Engineer: The target is the transcription antitermination protein NusB from Betaproteobacteria: MSEPTNTLRPSRTGPGARKTTSKSGRSRAREFVLQALYQHLVGGNSAEAIDAFTRDLSGFHKADAAHYSAVLHGCINTAADLDALITPLLDRKLAEISPIEHAAMWIGAFEFQHCADVPWRVVLNECIELAKEFGGTDGHKYVNGVLGGLAPQLRAAEVAADQGR

The starting minibinder is: MDELDELAIRIFGKEVSELSVEERLELLDALSDFFSEESRKEIKRLKEKYAGKSERDSKEIEFEITRFLFKHHRRIIEYLKR

Co-folded model of the target and the binder:
Amino acid sequence: MSEPTNTLRPSRTGPGARKTTSKSGRSRAREFVLQALYQHLVGGNSAEAIDAFTRDLSGFHKADAAHYSAVLHGCINTAADLDALITPLLDRKLAEISPIEHAAMWIGAFEFQHCADVPWRVVLNECIELAKEFGGTDGHKYVNGVLGGLAPQLRAAEVAADQGR
Amino acid sequence: MDELDELAIRIFGKEVSELSVEERLELLDALSDFFSEESRKEIKRLKEKYAGKSERDSKEIEFEITRFLFKHHRRIIEYLKR
């Protein structure tokens, strides 16, 4: 039996330890969440149908499925609350924001609120990278501005600890 | 509202999220003239899948069309800005 049995979470660097590059499990999960949220924002199908479609995509088994599920359904179920956090930081109407940048901001805001085990700078950087890969040319700067403004509100103690640098 | 929605409004008077499956396929056709031969082949494949399908099958094809738009989103936006 050659099943890798204990890799539900990213590996860590160290003697006999897991690799730190195991961020790919949650990074893969965020990309699937972004795709699913794009289906939600653009396609108009139910969260359940979107989730079923997404889980059938090539490479899904390499993603952190628990993180994917929590963030996807969390974003859709609390979309109004997330938009209430985001809207004061926008320089335009929410409806004028591209679906990719909108979804990336949802992921970031939700993880700031609910995924305390992920450092705020990691959340921010991951969402910027999603916007770079899939968004418009300058969309990642917009995502950076909005989520950077949310971090002091949602991760106040953590951000204050970092400000010395 | 991104450049893809601007195109959809120009052609159909409504945003991408409001388009029928047929209108989304027409949107892909409008874009295919600017894309690679590989992308045109995928659009043709999607059109052929749609052409004999029931309304139920249309939702499955809508997922595939939206996946195509997602995968190529940056390229589409960059092209439309030109």

Analyst: All the structures and outcomes here are computed, and none has been measured in an experiment.

Engineer: What happens with alanine in place of the binder's Phe70?

Analyst: Phe70, on the binder's fourth helix, lies against the target's Leu34, Gln35, Tyr38, Ile100 and Phe134. The modelled interaction gets weaker than in the starting design, our reference. Alanine reaches only Gln35 and Tyr38, probably leaving a largely hydrophobic pocket underfilled.

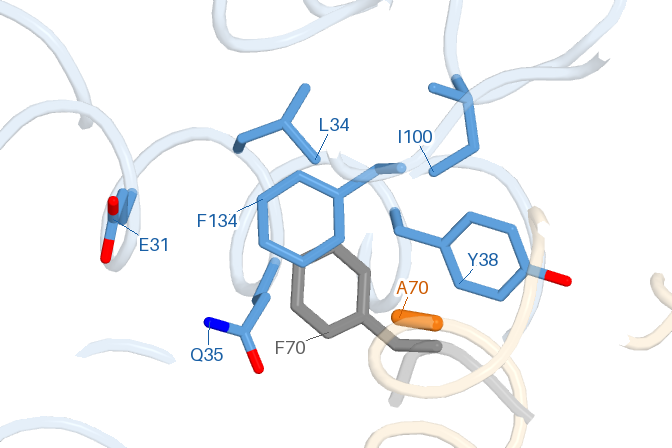
Alanine in place of Phe70 near the target's Leu34, Tyr38 and Phe134, with the old side chain gray, the new one orange and target residues blue. Each close-up shows one of several predicted models, with close polar atoms joined by dashes; some don't hold up in repeat predictions, and the text doesn't count them.

Engineer: And lysine in place of Glu60, on the same helix?

Analyst: Glu60 has no lasting contact with NusB. Predicted binding is about the same, so the reference stays. Lysine only grazes the target's Phe53, which may be why reversing the charge matters little.

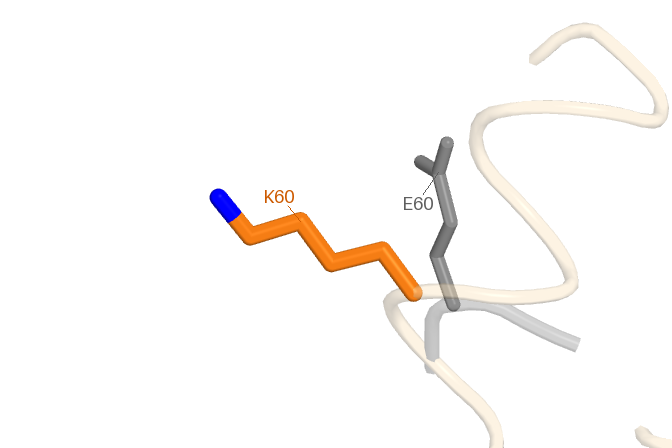
Lysine in place of Glu60, with no target residue close enough to draw.

Engineer: What about leucine in place of Phe70?

Analyst: That removes the ring from the pocket around the target's Tyr38 and Phe134. The mutant is far less likely to bind, by the model, and has no reliable placement on NusB. Hydrophobicity alone seems insufficient here, though there are no contacts to show why.

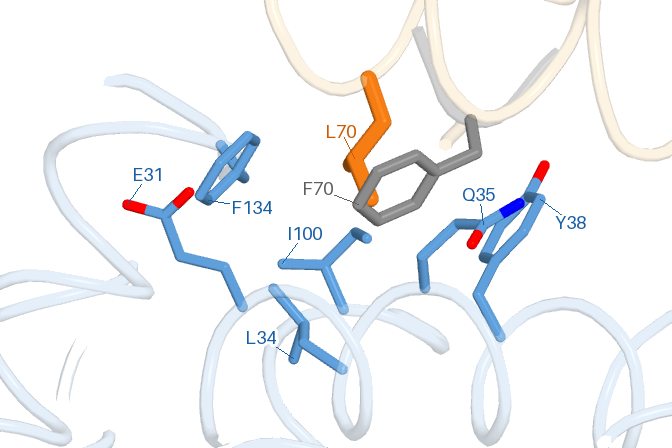
Leucine in place of Phe70 near the target's Leu34, Tyr38, Ile100 and Phe134.

Engineer: How does leucine in place of Met1 fare?

Analyst: Met1, at the binder's tip, makes backbone hydrogen bonds with the target's Ala95 and Ile97. The change is expected to be neutral, and the reference stands. Leucine bonds with the backbone of Glu96 instead. Such bonds presumably depend little on the side chain.

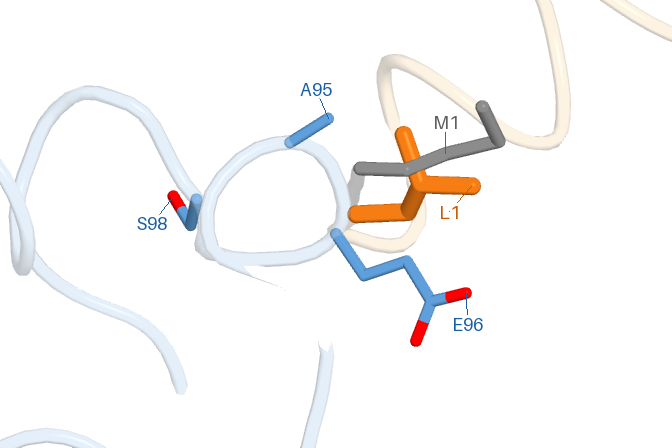
Leucine in place of Met1 beside the target's Ala95, Glu96 and Ser98.

Engineer: What does isoleucine in place of Arg74 do?

Analyst: Arg74, on the fourth helix, hydrogen-bonds to the backbone of the target's Lys132 and rests on Phe134 and Gly135. The change is predicted to destabilize the complex greatly. Isoleucine touches Gly135 and Gly136 but cannot donate a side-chain hydrogen bond, a likely cause. The binder's Asp2 also loses the target's Ser98.

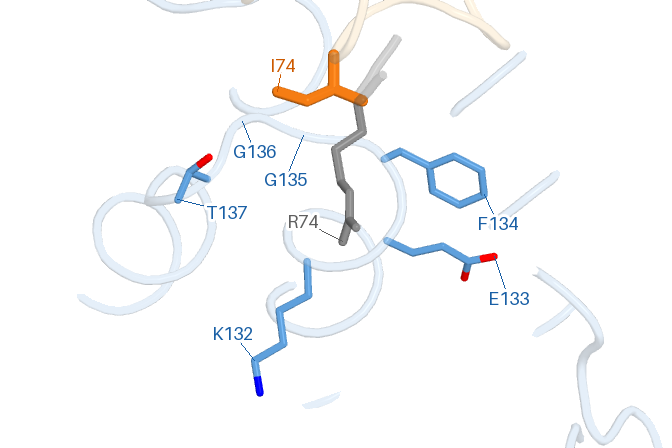
Isoleucine in place of Arg74 beside the target's Lys132 through Thr137.

Engineer: And proline in place of Lys59?

Analyst: Lys59, early in the fourth helix, hydrogen-bonds to the target's Asn45. The modelled interaction gets stronger, and this mutant becomes the reference. Proline keeps a bond to Asn45 through its backbone and leans on Phe53, while the binder's Glu62 gains a bond to the target's Gly44 backbone. Proline is often tolerated near a helix's start, and its rigid, nonpolar ring may suit the aromatic neighbour.

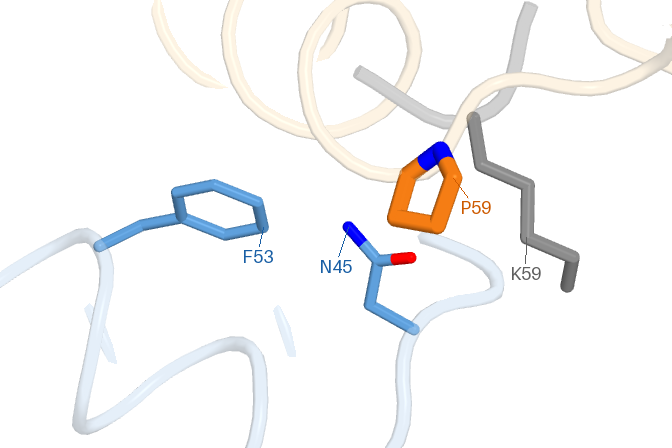
Proline in place of Lys59 near the target's Asn45 and Phe53.

Engineer: With Pro59 kept, what about lysine in place of Arg24?

Analyst: Arg24, on the second helix, bonds to the backbone of the target's Val42 and touches Gly43. Lysine is predicted to boost binding, so it joins Pro59 in the reference. It keeps the Val42 bond but leaves Gly43. Elsewhere, the binder's Phe63 gains the target's Ile50 and Thr54, and the binder's Thr66 bonds to Gln39 of NusB. The slimmer side chain may let the fourth helix settle better.

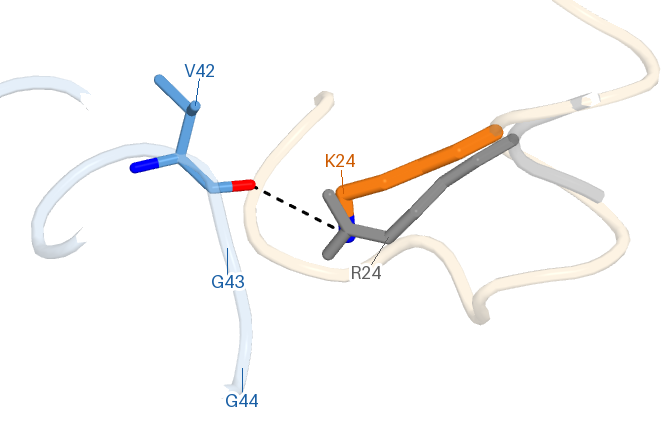
Lysine in place of Arg24 beside the target's Val42, Gly43 and Gly44.

Engineer: Does lysine in place of Glu18 matter?

Analyst: Glu18 sits in a binder loop, with no persistent target contact. The modelled interaction is essentially unchanged, and so is the reference. Lysine finds no partner either, suggesting this position lies outside the interface.

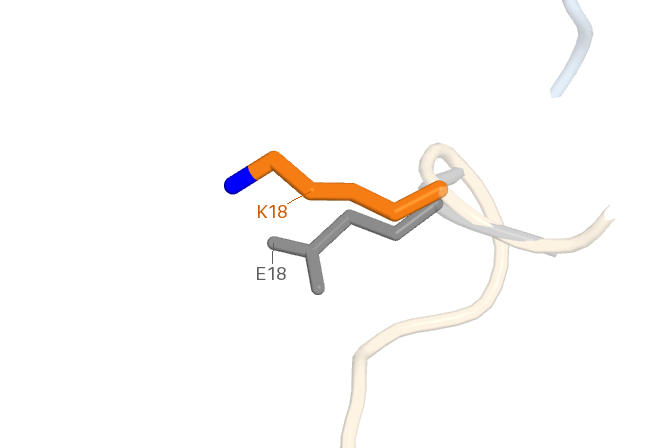
Lysine in place of Glu18, with no target residue near enough to show.

Engineer: What about lysine in place of Arg74?

Analyst: Arg74 now bonds to the backbones of the target's Lys132 and Gly135. The mutant is about as likely to bind, by the model, and arginine stays. Lysine keeps the Lys132 bond, adds a backbone bond with Phe134, and lies against Phe134 and Gly135. Given the isoleucine result, a long, positive hydrogen-bond donor seems to be what counts.

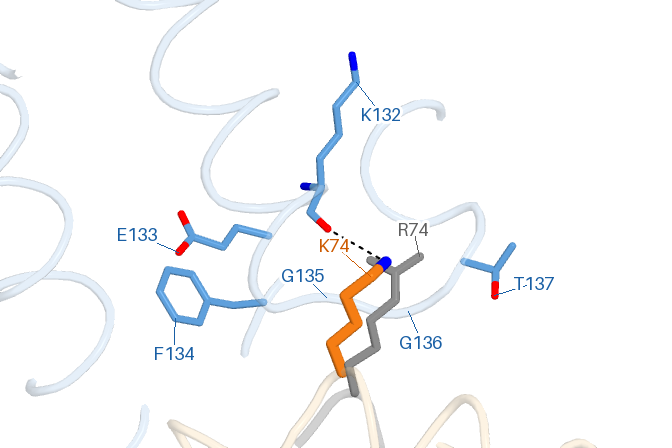
Lysine in place of Arg74 alongside the target's Lys132, Phe134 and Gly135.

Engineer: And threonine in place of Arg67?

Analyst: Arg67, midway along the fourth helix, bonds to the target's Gln35 and lies against it and Leu57. The change is expected to hurt. Threonine bonds to Gln39 instead, and is probably too short to span the surface arginine covers.

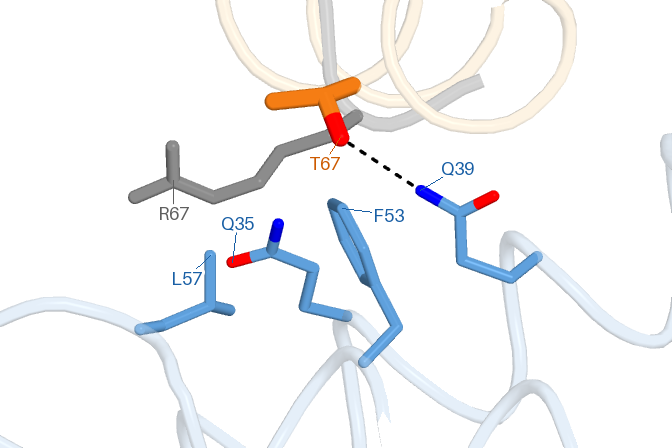
Threonine in place of Arg67 near the target's Gln35, Gln39, Phe53 and Leu57.

Engineer: How about asparagine in place of Glu62?

Analyst: Glu62 touches Gly43 and Asn45 in a target loop and bonds to the backbone of Gly44. Asparagine is predicted to diminish binding. It bonds to the Gly43 backbone and to Asn45, but the Gly44 bond goes, as does the bond from the binder's Pro59 to Asn45. Glutamate's length or charge may fit this loop better.

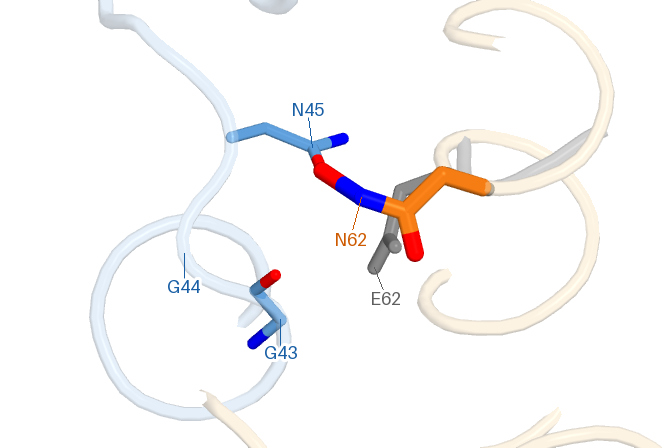
Asparagine in place of Glu62 beside the target's Gly43, Gly44 and Asn45.

Engineer: What happens with tryptophan in place of Phe70?

Analyst: Phe70 still occupies the pocket lined by the target's Leu34, Tyr38, Ile100 and Phe134. The modelled interaction gets much weaker, and no dependable bound arrangement emerges. The double ring may be too bulky, but no contacts are available to confirm that.

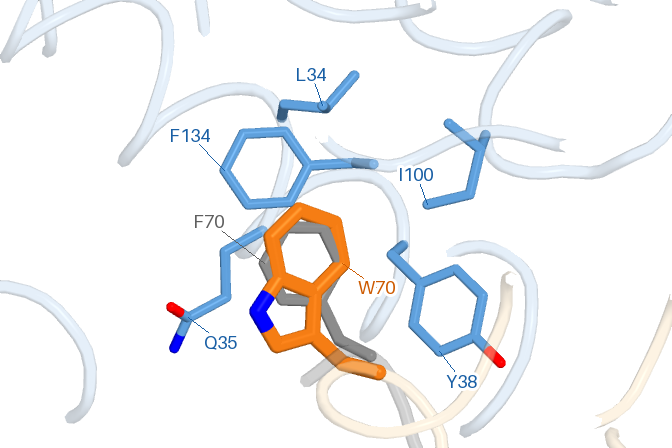
Tryptophan in place of Phe70 among the target's Leu34, Tyr38, Ile100 and Phe134.

Engineer: And glutamate in place of Arg67?

Analyst: This replaces the side chain bridging the target's Gln35 and Leu57. It is predicted to destabilize the complex severely. Glutamate touches only Phe53, and the binder's Pro59 and Glu62 lose contacts with the target's Asn45. Like threonine, it lacks arginine's reach, and the negative charge may add to the cost.

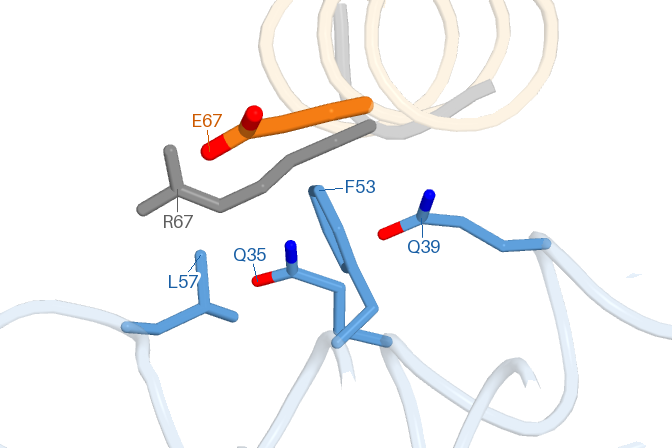
Glutamate in place of Arg67 near the target's Gln35, Phe53 and Leu57.

Engineer: What does leucine in place of Phe63 do?

Analyst: Phe63, on the fourth helix, bonds through its backbone to the target's Gln39 and nestles against Gln39, Ile50, Phe53, Thr54 and Leu57. The mutant is less likely to bind, by the model. Leucine keeps much of this but trades Thr54 and Leu57 for Asn45 and Ala49. The larger, flat ring probably fills the patch better.

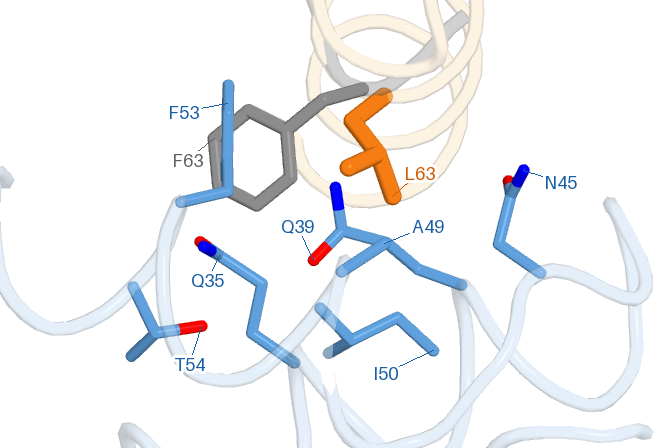
Leucine in place of Phe63 near the target's Gln39, Ile50, Phe53 and Thr54.

Engineer: What about phenylalanine in place of His73?

Analyst: His73, on the same helix, hydrogen-bonds to the target's Ser98 and touches Ile100 and Gly135. The change is expected to hurt a great deal. Phenylalanine keeps Ile100 and Gly135 but has no ring nitrogen for Ser98, so polarity seems important here. Several binder contacts with the target's Gly43 and Asn45 also disappear.

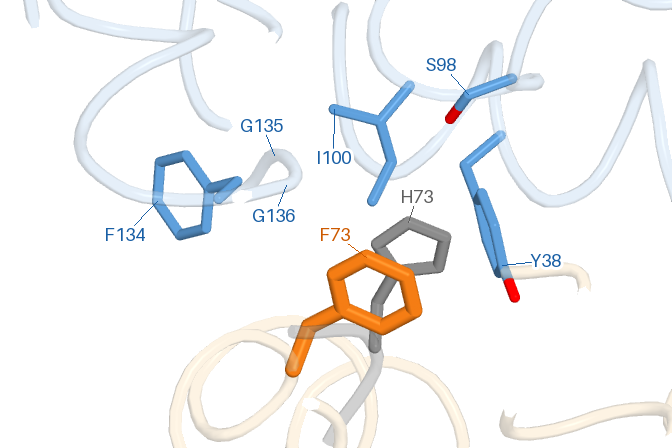
Phenylalanine in place of His73 near the target's Ser98, Ile100 and Gly135.

Engineer: How does leucine in place of Phe70 fare now that Pro59 and Lys24 are present?

Analyst: Phe70 has the same target partners as at the start. The modelled interaction gets weaker, though less drastically than before. This time leucine sits against Gln35, Tyr38, Ile100 and Phe134 but misses Leu34, and the binder's Phe63 loses the target's Ile50 and Thr54. Leucine seems to match the pocket's shape less well.

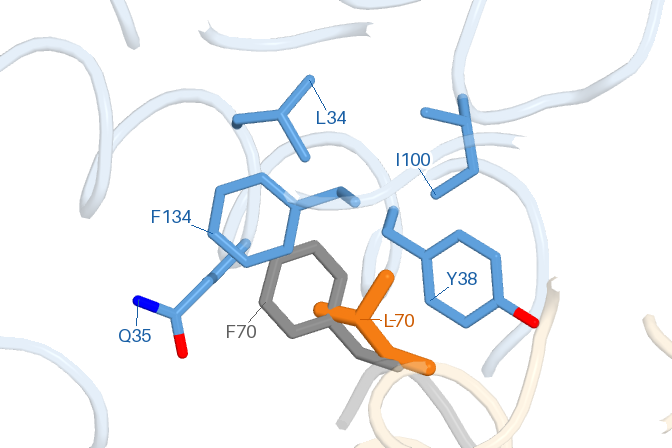
Leucine in place of Phe70 beside the target's Leu34, Gln35, Tyr38, Ile100 and Phe134.

Engineer: And serine in place of Phe70?

Analyst: Again the ring leaves the pocket between the target's Leu34 and Phe134. Serine is predicted to diminish binding sharply, with no trustworthy placement of the binder. A small polar group plausibly suits this greasy site poorly, though that is inferred from chemistry alone.

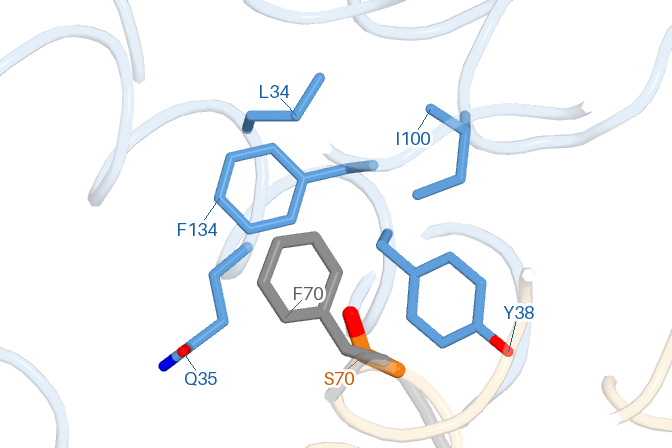
Serine in place of Phe70, laid onto the reference's pose, near the target's Leu34, Tyr38 and Phe134.

Engineer: What about isoleucine in place of Lys24?

Analyst: Lys24 bonds to the backbone of the target's Val42. This mutant is far less likely to bind, by the model. Isoleucine makes no lasting target contact, and the binder's Ser17 also loses Val42. Arginine and lysine both donate a hydrogen bond here, so its loss is the likely cause.

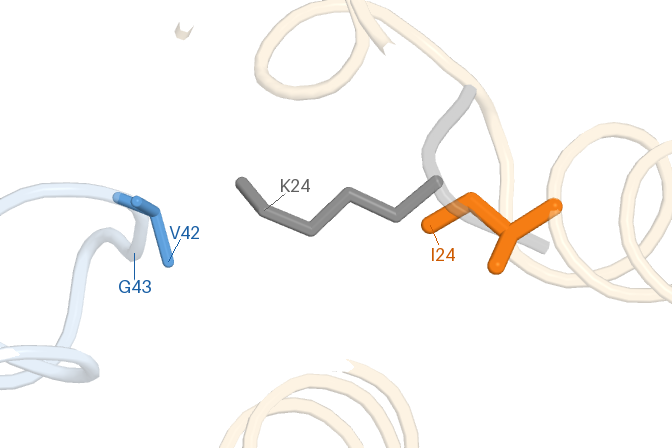
Isoleucine in place of Lys24 near the target's Val42 and Gly43.

Engineer: Which design comes out best overall?

Analyst: The one with proline in place of Lys59 and lysine in place of Arg24. Its modelled interaction is much stronger than the starting design's, and its interface is predicted with confidence.

Its sequence is: MDELDELAIRIFGKEVSELSVEEKLELLDALSDFFSEESRKEIKRLKEKYAGKSERDSPEIEFEITRFLFKHHRRIIEYLKR

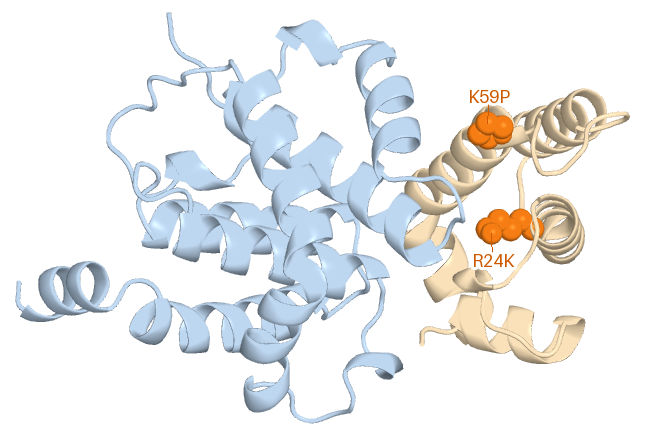
The whole final complex, with NusB pale blue, the binder pale orange and the side chains that differ from the start as orange spheres.

Engineer: So what does NusB want from a binder?

Analyst: The predictions favor an interface carried mainly by the binder's fourth helix, with two phenylalanines: Phe70 among the target's Leu34, Tyr38, Ile100 and Phe134, and Phe63 against Ile50, Phe53, Thr54 and Leu57. Around them, they favor Pro59 and Glu62 at the target's Gly43 to Asn45 loop, Arg67 reaching Gln35, and His73 bonding to Ser98. Long, positive donors suit the target's exposed backbone: lysine at binder position 24 for Val42, and arginine or lysine at 74 for Lys132.

Binder positions 1, 18 and 60 tolerate the changes tried. The predictions argue against smaller or bulkier side chains at 70, leucine at 63, shorter ones at 62 and 67, especially an acidic one at 67, and nonpolar replacements for the hydrogen-bonding residues at 24, 73 and 74.